Antibody variants against a molybdopterin synthase subunit

The target is the molybdopterin synthase sulfur carrier subunit from Agaricomycetes.

Target sequence: MSITPQHTTEITVLYFAGASTATGLSSQQIQLPAPPSEPFKLSQLSALLVSLHPATNISKVLETSQWSVDAEMVDDPNAVVLKGGEEVAIIPPVSGG

Starting antibody Fv, numbered sequentially along each chain: VH: QVQLQESGPGLVKPSETLSLTCTVSGFSVSSHSLHWVRQAPGKGLEWLGVIRKDGRTSYNTPFTSRLTISVDTSKNQFSLKLSSVTAADTAVYYCARIAGRDGDHWGQGTLVTVSS VL: EIVLTQSPDFQSVTPKEKVTITCRASQSVDAMLHWYQQKPDQSPKLLIKHAKFLMSGIPSRFSGSGSGTDFTLTINSLEAEDAATYYCQQSFLSLWTFGQGTKLEIK

Here is the predicted structure of the unmutated complex.
């Protein structure tokens, strides 16, 4: 149990394909950690999602997935800061084509 | 409350530049991606382009040489300039904030007619 | 460029009946396919994002399905207020595109 921050930021994560299968969810509202000195980047979301779904194979799905933030595909997750209110989609590759 | 409103001349002569401004309220122009979409009379929706939070733009392919989207944060506005217009550019022009958890918000649209 | 082709272009429908509109993408857009409604003389309105997520305030008779290249918008029991033109739109590439539209009218 950790100390709860006073004002946490919340995002919505959308799960598709293998990510939905791994988590059993279509969507999830997630409170971001709110460290006072460091912005939370999209690249950090993978570790958070793995910690929220520890008995699943989500880590392997995330390794090959693309990301979308607010309906726009992301080239570099390290360049995207999440401030709360975003909608983040996990887009696993569609194979078999 | 979130609002967007297009403004600009309703009539533009061929070969001139169409210039429109979208004034937004209820949010900062720098906080969301903002789009221009147009619709010729009796036709479907045509995406023109976007300006993102960081100022980067993307334009639909037919417009890359004629279209500029820009933002003025001091006025909380963003704008469209489309150069060298012809009658084919006659349309209702919409500004919009489309992405995010709180849904889409569109201006009511403004008809621009390109005619001598 | 990703071309979105809707079917049908036009449909005249009796109230209370089920309506199905399809959208086919020229290449995979994964789940980055969205549906809009536009009533006469009004701005477009987002109905469904990411193929299946119904926007707040949209009646539950609307639903969406599909991924990759084939997508469907369904109106389970058509109401008179649903007379409109419906568009699919993809955001998979930075160049967004709309389908050509499907106009629904009430018989």
């Amino acid at each position: 149990m950790s100390i709860t921050p006073q004002h946490t930021t919340e995002i919505t994560v959308l799960y598709f394909a293998g990510a939905s299968t791994a988590t059993g969810l279509s969507s999830q509202q997630i409170q971001l950690p709110a460290p006072p000195s460091e912005p939370f980047k999209l690249s950090q979301l993978s570790a958070l999602l793995v910690s929220l779904h520890p008995a699943t194979n989500i880590s392997k799905v995330l390794e090959t997935s693309q990301w979308s933030v607010d309906a726009e595909m992301v080239d570099d997750p390290n360049a995207v800061v999440l401030k709360g209110g975003e909608e983040v989609a996990i887009i696993p590759p569609v194979s078999g084509g | 409350q979130v609002q967007l409103q297009e403004s600009g001349p309703g009539l533009v002569k061929p070969s001139e530049t169409l210039s429109l401004t979208c004034t937004v309220s209820g949010f900062s122009v720098s906080s969301h991606s903002l789009h221009w979409v147009r619709q010729a009379p009796g036709k479907g929706l045509e995406w023109l382009g976007v300006i993102r939070k960081d100022g980067r733009t993307s334009y639909n392919t037919p417009f890359t040489s004629r279209l500029t989207i820009s933002v003025d944060t001091s006025k909380n506005q963003f704008s469209l300039k489309l150069s060298s217009v012809t009658a084919a550019d006659t349309a209702v022009y919409y500004c919009a904030r489309i992405a995010g958890r709180d849904g889409d918000h569109w201006g009511q649209g403004t008809l621009v007619t390109v005619s001598s | 460029e990703i071309v979105l082709t809707q079917s049908p272009d036009f449909q005249s429908v009796t109230p209370k009946e089920k309506v199905t509109i399809t959208c086919r993408a020229s290449q995979s857009v994964d789940a980055m396919l969205h549906w809009y409604q536009q009533k006469p003389d009004q701005s477009p309105k987002l109905l469904i994002k990411h193929a299946k997520f119904l926007m707040s305030g949209i009646p539950s008779r609307f639903s969406g399905s599909g991924s990759g290249t084939d997508f469907t918008l369904t109106i389970n029991s058509l109401e008179a207020e649903d007379a409109a033109t419906y568009y699919c739109q993809q955001s998979f590439l930075s160049l967004w595109t709309f389908g050509q539209g499907t106009k629904l009218e009430i018989k």

All structures and binding changes here are computed predictions, not laboratory observations.

Problem: Is there any binding penalty from lysine in place of heavy-chain Arg101?

Solution: None is predicted, and no bonus either. Lysine keeps the salt bridge to target Glu10 but gives up a hydrogen bond to target Thr12 and contact with Gly85, apparently at little cost. The starting design remains the incumbent, the best so far.

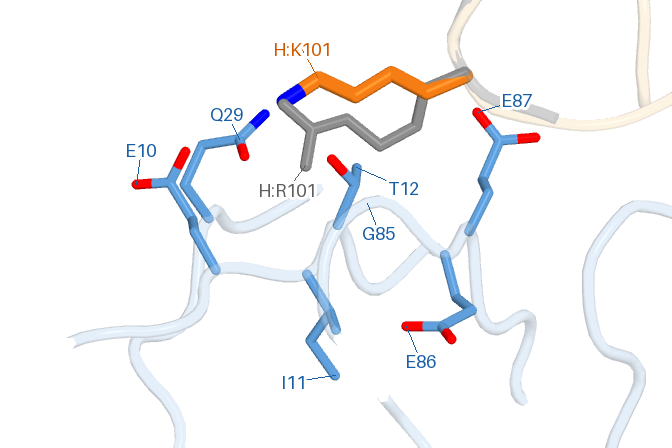
Lysine (orange) in place of heavy-chain Arg101 (gray), with target residues including Glu10, Thr12 and Gly85 in blue. Throughout, dashed lines are the polar contacts of just the one model drawn; a bond that most other predictions lack is treated as absent in the text.

Problem: Would aspartate in place of light-chain Phe92 make binding worse or better?

Solution: Far worse, by prediction. Phenylalanine rests against target Met73, and the variant cannot be placed reliably on the target. A charged group probably suits that greasy neighbor poorly.

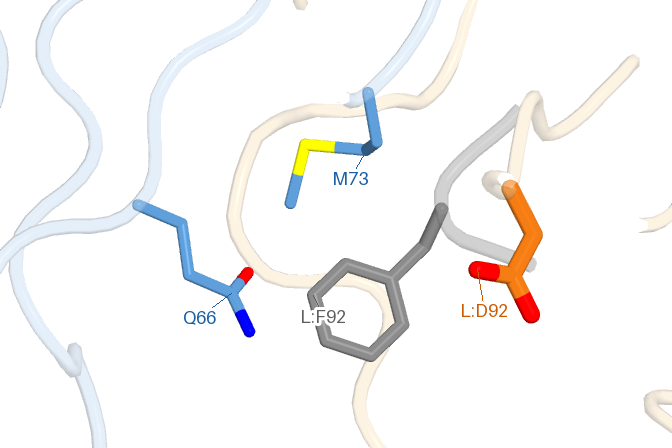
Aspartate in place of light-chain Phe92, with target Gln66 and Met73.

Problem: How is binding affected by lysines in place of both heavy-chain Ala99 and light-chain Phe53?

Solution: Its computed favorability hardly moves, so neither mutation stays. Heavy-chain position 99 shifts its contact from target Asp70 to Ala71. The light-chain lysine loses phenylalanine's contacts with target Leu14, Phe16 and Ser26, and nearby packing thins. The contacts don't explain why this costs so little.

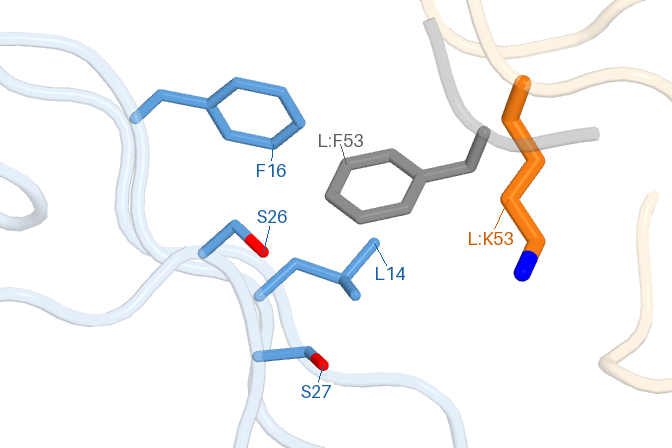
Lysine in place of light-chain Phe53, with target Leu14, Phe16 and Ser26.

Problem: Does glycine in place of heavy-chain Ala99 tend to improve or spoil binding?

Solution: It improves predicted binding, making this variant the incumbent. Alanine sits against target Asp70, whereas glycine only grazes Asp70 and Ala71. Meanwhile, heavy-chain Ser33 gains a hydrogen bond to target Glu72. Removing the methyl group may let the loops settle more comfortably.

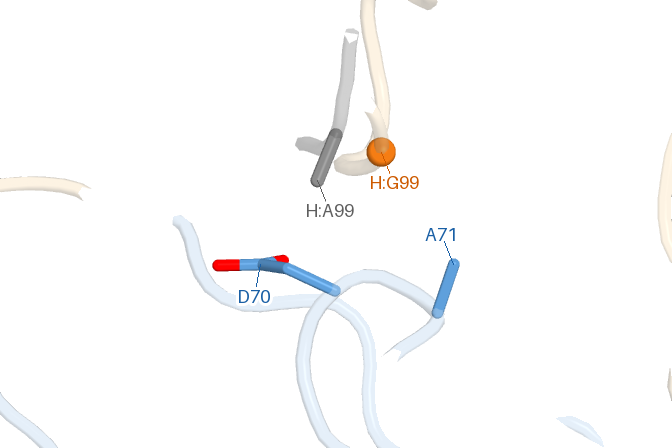
Glycine in place of heavy-chain Ala99, with target Asp70 and Ala71.

Problem: Does lysine in place of heavy-chain Gly100 hurt or help?

Solution: It hurts modelled binding badly. This CDR-H3 glycine brushes target Asp70 and Glu87, yet despite those acidic partners, lysine yields no dependable complex. The long side chain may not fit.

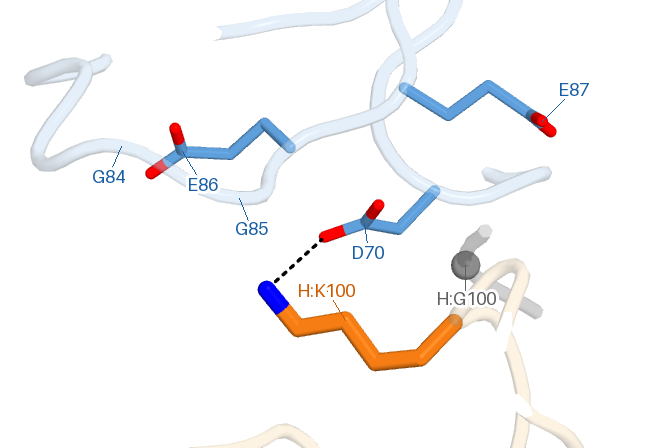
Lysine in place of heavy-chain Gly100, with target Asp70 and Glu87.

Problem: Any penalty from alanine in place of heavy-chain Ile98?

Solution: Yes, a large predicted one, with no convincing bound arrangement. Isoleucine hardly reaches target Asp70, so direct contact doesn't explain the loss. Its bulk may support the shape of CDR-H3.

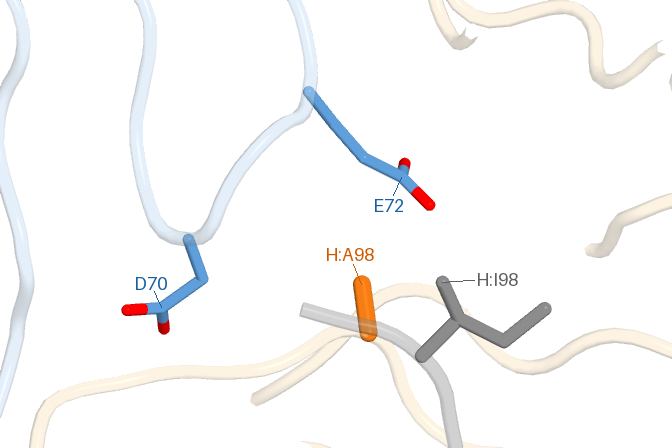
Alanine in place of heavy-chain Ile98, with target Asp70 and Glu72.

Problem: Would arginine in place of heavy-chain Gly100, with isoleucine in place of heavy-chain Arg101, make binding worse or better?

Solution: Much worse in the model, which cannot settle on a complex. Isoleucine cannot reproduce Arg101's polar links to target Glu10 and Thr12, and arginine may crowd glycine's spot near target Asp70. Either mutation could be responsible.

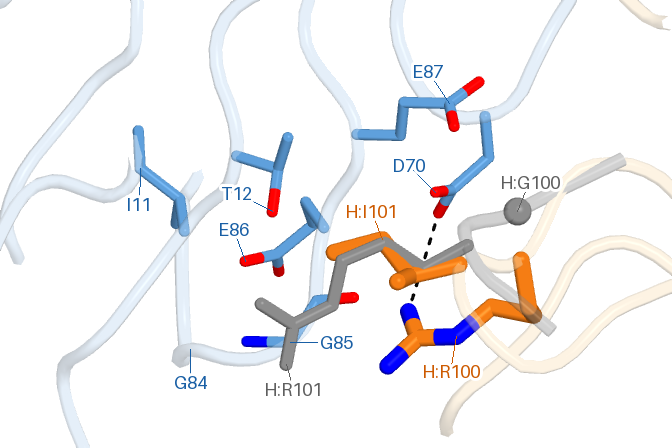
Arginine and isoleucine in place of heavy-chain Gly100 and Arg101, with target Thr12, Asp70 and Gly85.

Problem: How does the favorability of binding respond to lysine in place of heavy-chain Gly99?

Solution: It is predicted to go down. Lysine forms a salt bridge with target Asp70, which glycine only skims, but accommodating the side chain probably costs more than the charge pair returns.

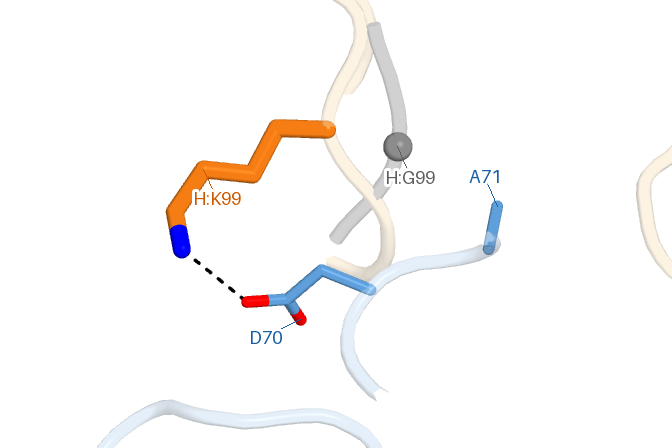
Lysine in place of heavy-chain Gly99, with target Asp70 and Ala71.

Problem: Does proline in place of light-chain Ala31 improve or spoil binding?

Solution: It greatly improves predicted binding and joins the incumbent. Proline keeps alanine's contact with target Phe16 and adds Ile91. Its ring plausibly fills this hydrophobic patch while stiffening CDR-L1. The gain comes even though heavy-chain Arg101 loses its salt bridge to target Glu10, and light-chain Asp30 and Lys52 lose contact with target Ile91 and Phe16, respectively.

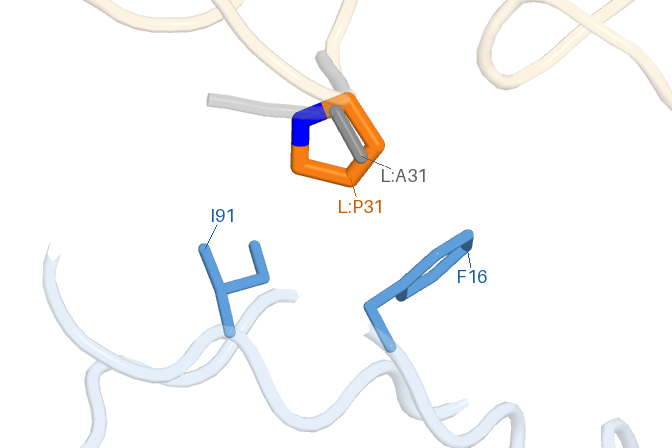
Proline in place of light-chain Ala31, with target Phe16 and Ile91.

Problem: Does serine in place of heavy-chain Gly99, with leucine in place of heavy-chain Arg101, hurt or help?

Solution: The pair hurts computed binding severely. Serine presses on target Asp70, while leucine lies along target Gly85, Glu86 and Glu87 without arginine's hydrogen bond to Thr12. Crowding and a greasy group beside acids may both contribute.

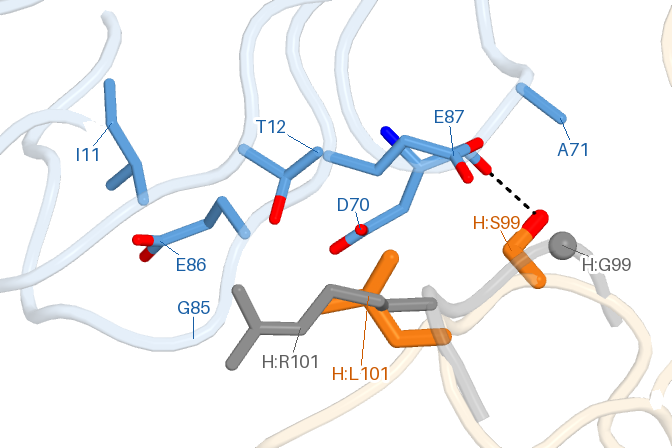
Serine and leucine in place of heavy-chain Gly99 and Arg101, with target Thr12, Asp70 and Glu87.

Problem: Is there a binding penalty for aspartate in place of heavy-chain Gly99?

Solution: Yes, a steep one is predicted. Where glycine makes only glancing contact, aspartate puts a negative charge beside target Asp70, and the two likely repel. Heavy-chain Arg101 also loses its hydrogen bond to target Thr12.

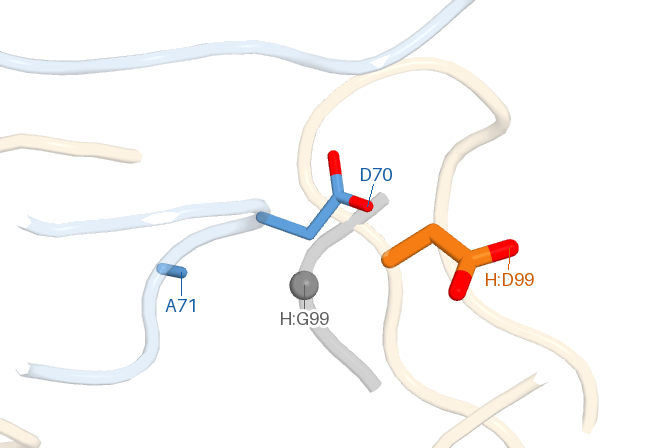
Aspartate in place of heavy-chain Gly99, with target Asp70 and Ala71.

Problem: Would binding be worse or better with aspartate in place of heavy-chain Ser31 and methionine in place of light-chain Phe53?

Solution: Better, the model says, and both enter the incumbent. The CDR-H1 serine has no stable partner, whereas aspartate forms a salt bridge with target Lys83. In CDR-L2, methionine keeps contact with target Leu14 but lets go of Phe16. The new charge pair is an appealing explanation, but neither mutation is tested alone.

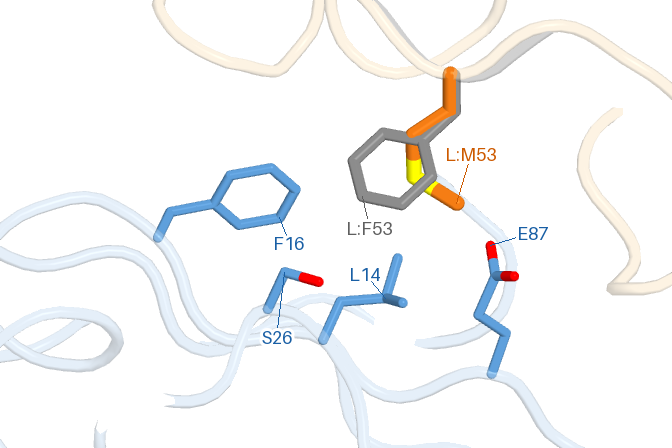
Methionine in place of light-chain Phe53, with target Leu14 and Phe16.

Problem: What does valine in place of light-chain Phe92 do to the favorability of binding?

Solution: It goes down in the prediction. Valine is hydrophobic too, but scarcely reaches target Met73, which the phenyl ring lies against. Reach seems to matter alongside greasiness.

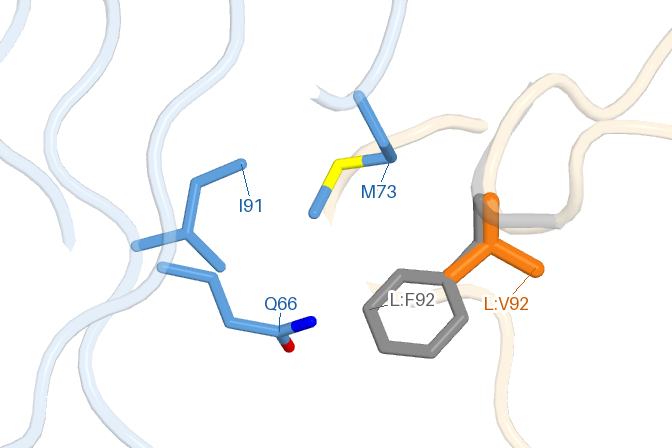
Valine in place of light-chain Phe92, with target Gln66, Met73 and Ile91.

Problem: Does phenylalanine in place of light-chain Ser28 tend to improve or spoil binding?

Solution: It seems to do neither in the model, so serine stays. Both residues touch target Val94, and the larger ring finds no additional partner.

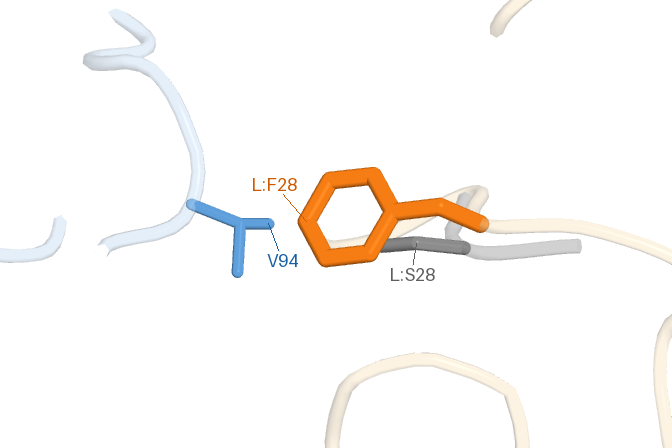
Phenylalanine in place of light-chain Ser28, with target Val94.

Problem: Does isoleucine in place of heavy-chain Gly100, with threonine in place of light-chain Ser91, hurt or help?

Solution: It hurts predicted binding. Isoleucine makes fuller contact with target Asp70, threonine preserves serine's hydrogen bond to the target Ala71 backbone, and heavy-chain Arg101 gains contact with target Glu87. These contacts don't account for the decline, though either branched side chain might introduce strain.

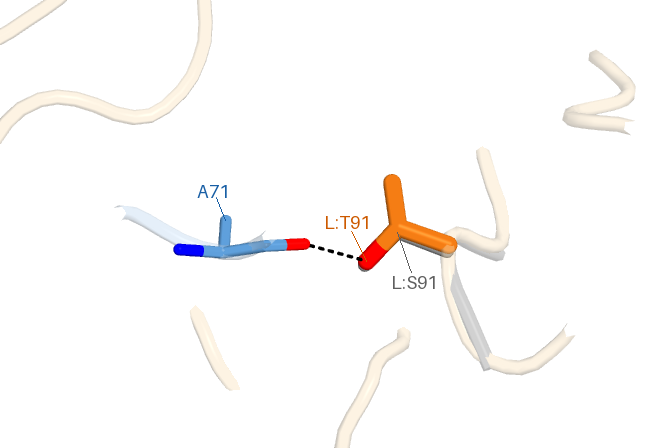
Threonine in place of light-chain Ser91, with target Ala71.

Problem: Any binding penalty from threonine in place of heavy-chain Gly100?

Solution: None is computed, nor any bonus, so the incumbent stands. Threonine leans on target Asp70 more than glycine does, and heavy-chain Arg101 adds a hydrogen bond to the target Gly85 backbone and contact with Glu87. This position can apparently accept a modest side chain without profiting from it.

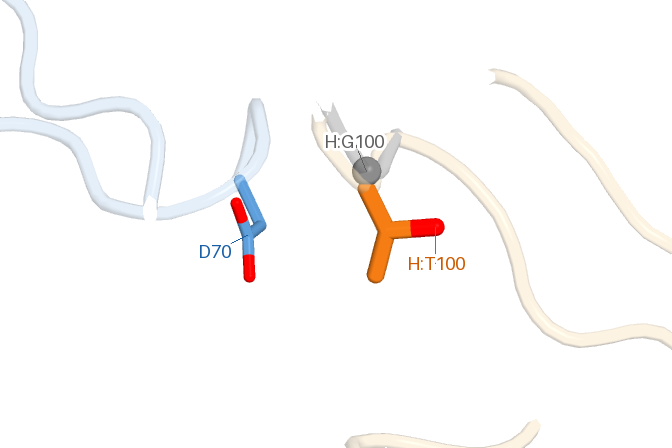
Threonine in place of heavy-chain Gly100, with target Asp70.

Problem: Would the current incumbent bind worse or better with lysine in place of heavy-chain Gly99?

Solution: Worse, by prediction. This time lysine rests on target Ala71 with no salt bridge to Asp70, and heavy-chain Arg101 loses its hydrogen bond to target Thr12. Added bulk may be displacing the loop.

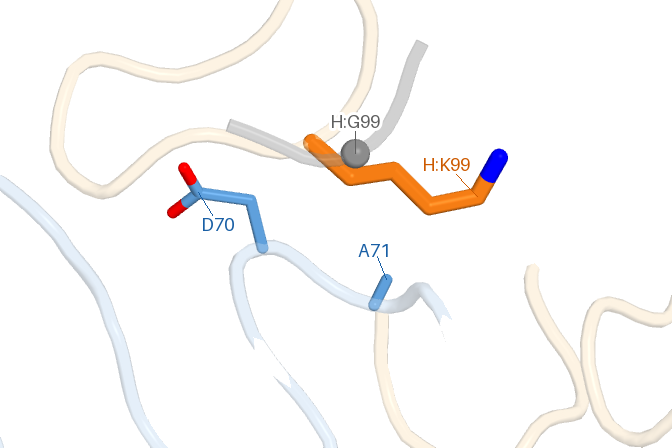
Lysine in place of heavy-chain Gly99, with target Asp70 and Ala71.

Problem: How is binding affected by histidine in place of heavy-chain Gly100 and serine in place of light-chain Met32?

Solution: Its predicted favorability falls sharply, and no trustworthy complex emerges. Methionine spans target Ser68, Ala71, Met73 and Ile91, a surface serine is probably too small to cover. Histidine may also be too bulky near target Asp70, so the blame cannot be assigned to one mutation.

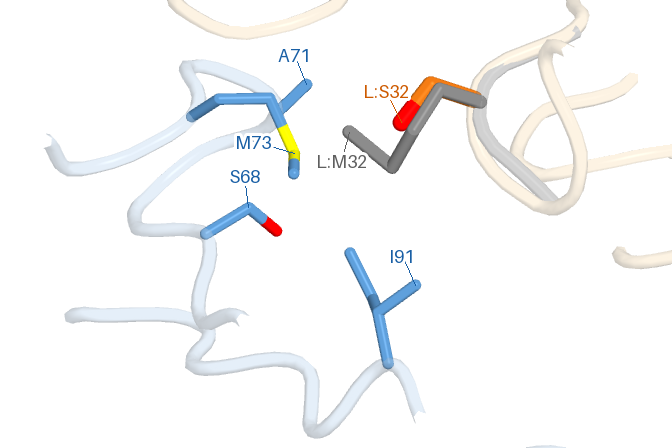
Serine in place of light-chain Met32, overlaid on the incumbent's pose, with target Ser68, Ala71, Met73 and Ile91.

The best design overall carries heavy-chain Asp31 and Gly99 with light-chain Pro31 and Met53. It is predicted to bind far better than the start, and its interface is modelled with confidence.

Final sequence: VH: QVQLQESGPGLVKPSETLSLTCTVSGFSVSDHSLHWVRQAPGKGLEWLGVIRKDGRTSYNTPFTSRLTISVDTSKNQFSLKLSSVTAADTAVYYCARIGGRDGDHWGQGTLVTVSS VL: EIVLTQSPDFQSVTPKEKVTITCRASQSVDPMLHWYQQKPDQSPKLLIKHAKMLMSGIPSRFSGSGSGTDFTLTINSLEAEDAATYYCQQSFLSLWTFGQGTKLEIK

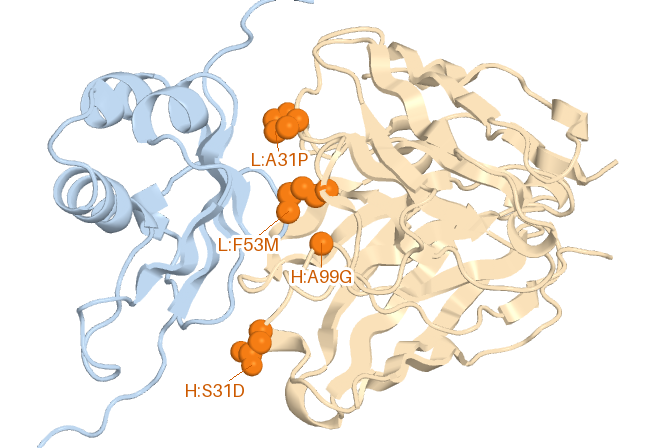
The final complex, with the target pale blue, the binder pale orange and side chains that differ from the start as orange spheres.

The predictions favor a light chain that covers the target's hydrophobic surface: Pro31 on target Phe16 and Ile91, Met32 across target Met73 and Ile91, and a large nonpolar residue like Phe92 against target Met73. Light-chain His50 and Met53 cover target Leu14.

Around that patch, the favored design matches charges and hydrogen bonds. Heavy-chain Arg52 and Ser33 engage target Glu72, heavy-chain Asp31 meets target Lys83, and heavy-chain Arg101 bonds to target Thr12, although lysine serves about as well there in the starting design. Light-chain Lys49 pairs with target Glu87, and light-chain Ser91 bonds to the target Ala71 backbone.

Near target Asp70, the predictions favor keeping heavy-chain Ile98, with glycine at heavy-chain position 99 and glycine or threonine at 100. They argue against an acid at 99, bulky residues at 99 or 100, and short or acidic replacements for light-chain Phe92. Even a new salt bridge can be a poor trade where the loop seems to have no room for it.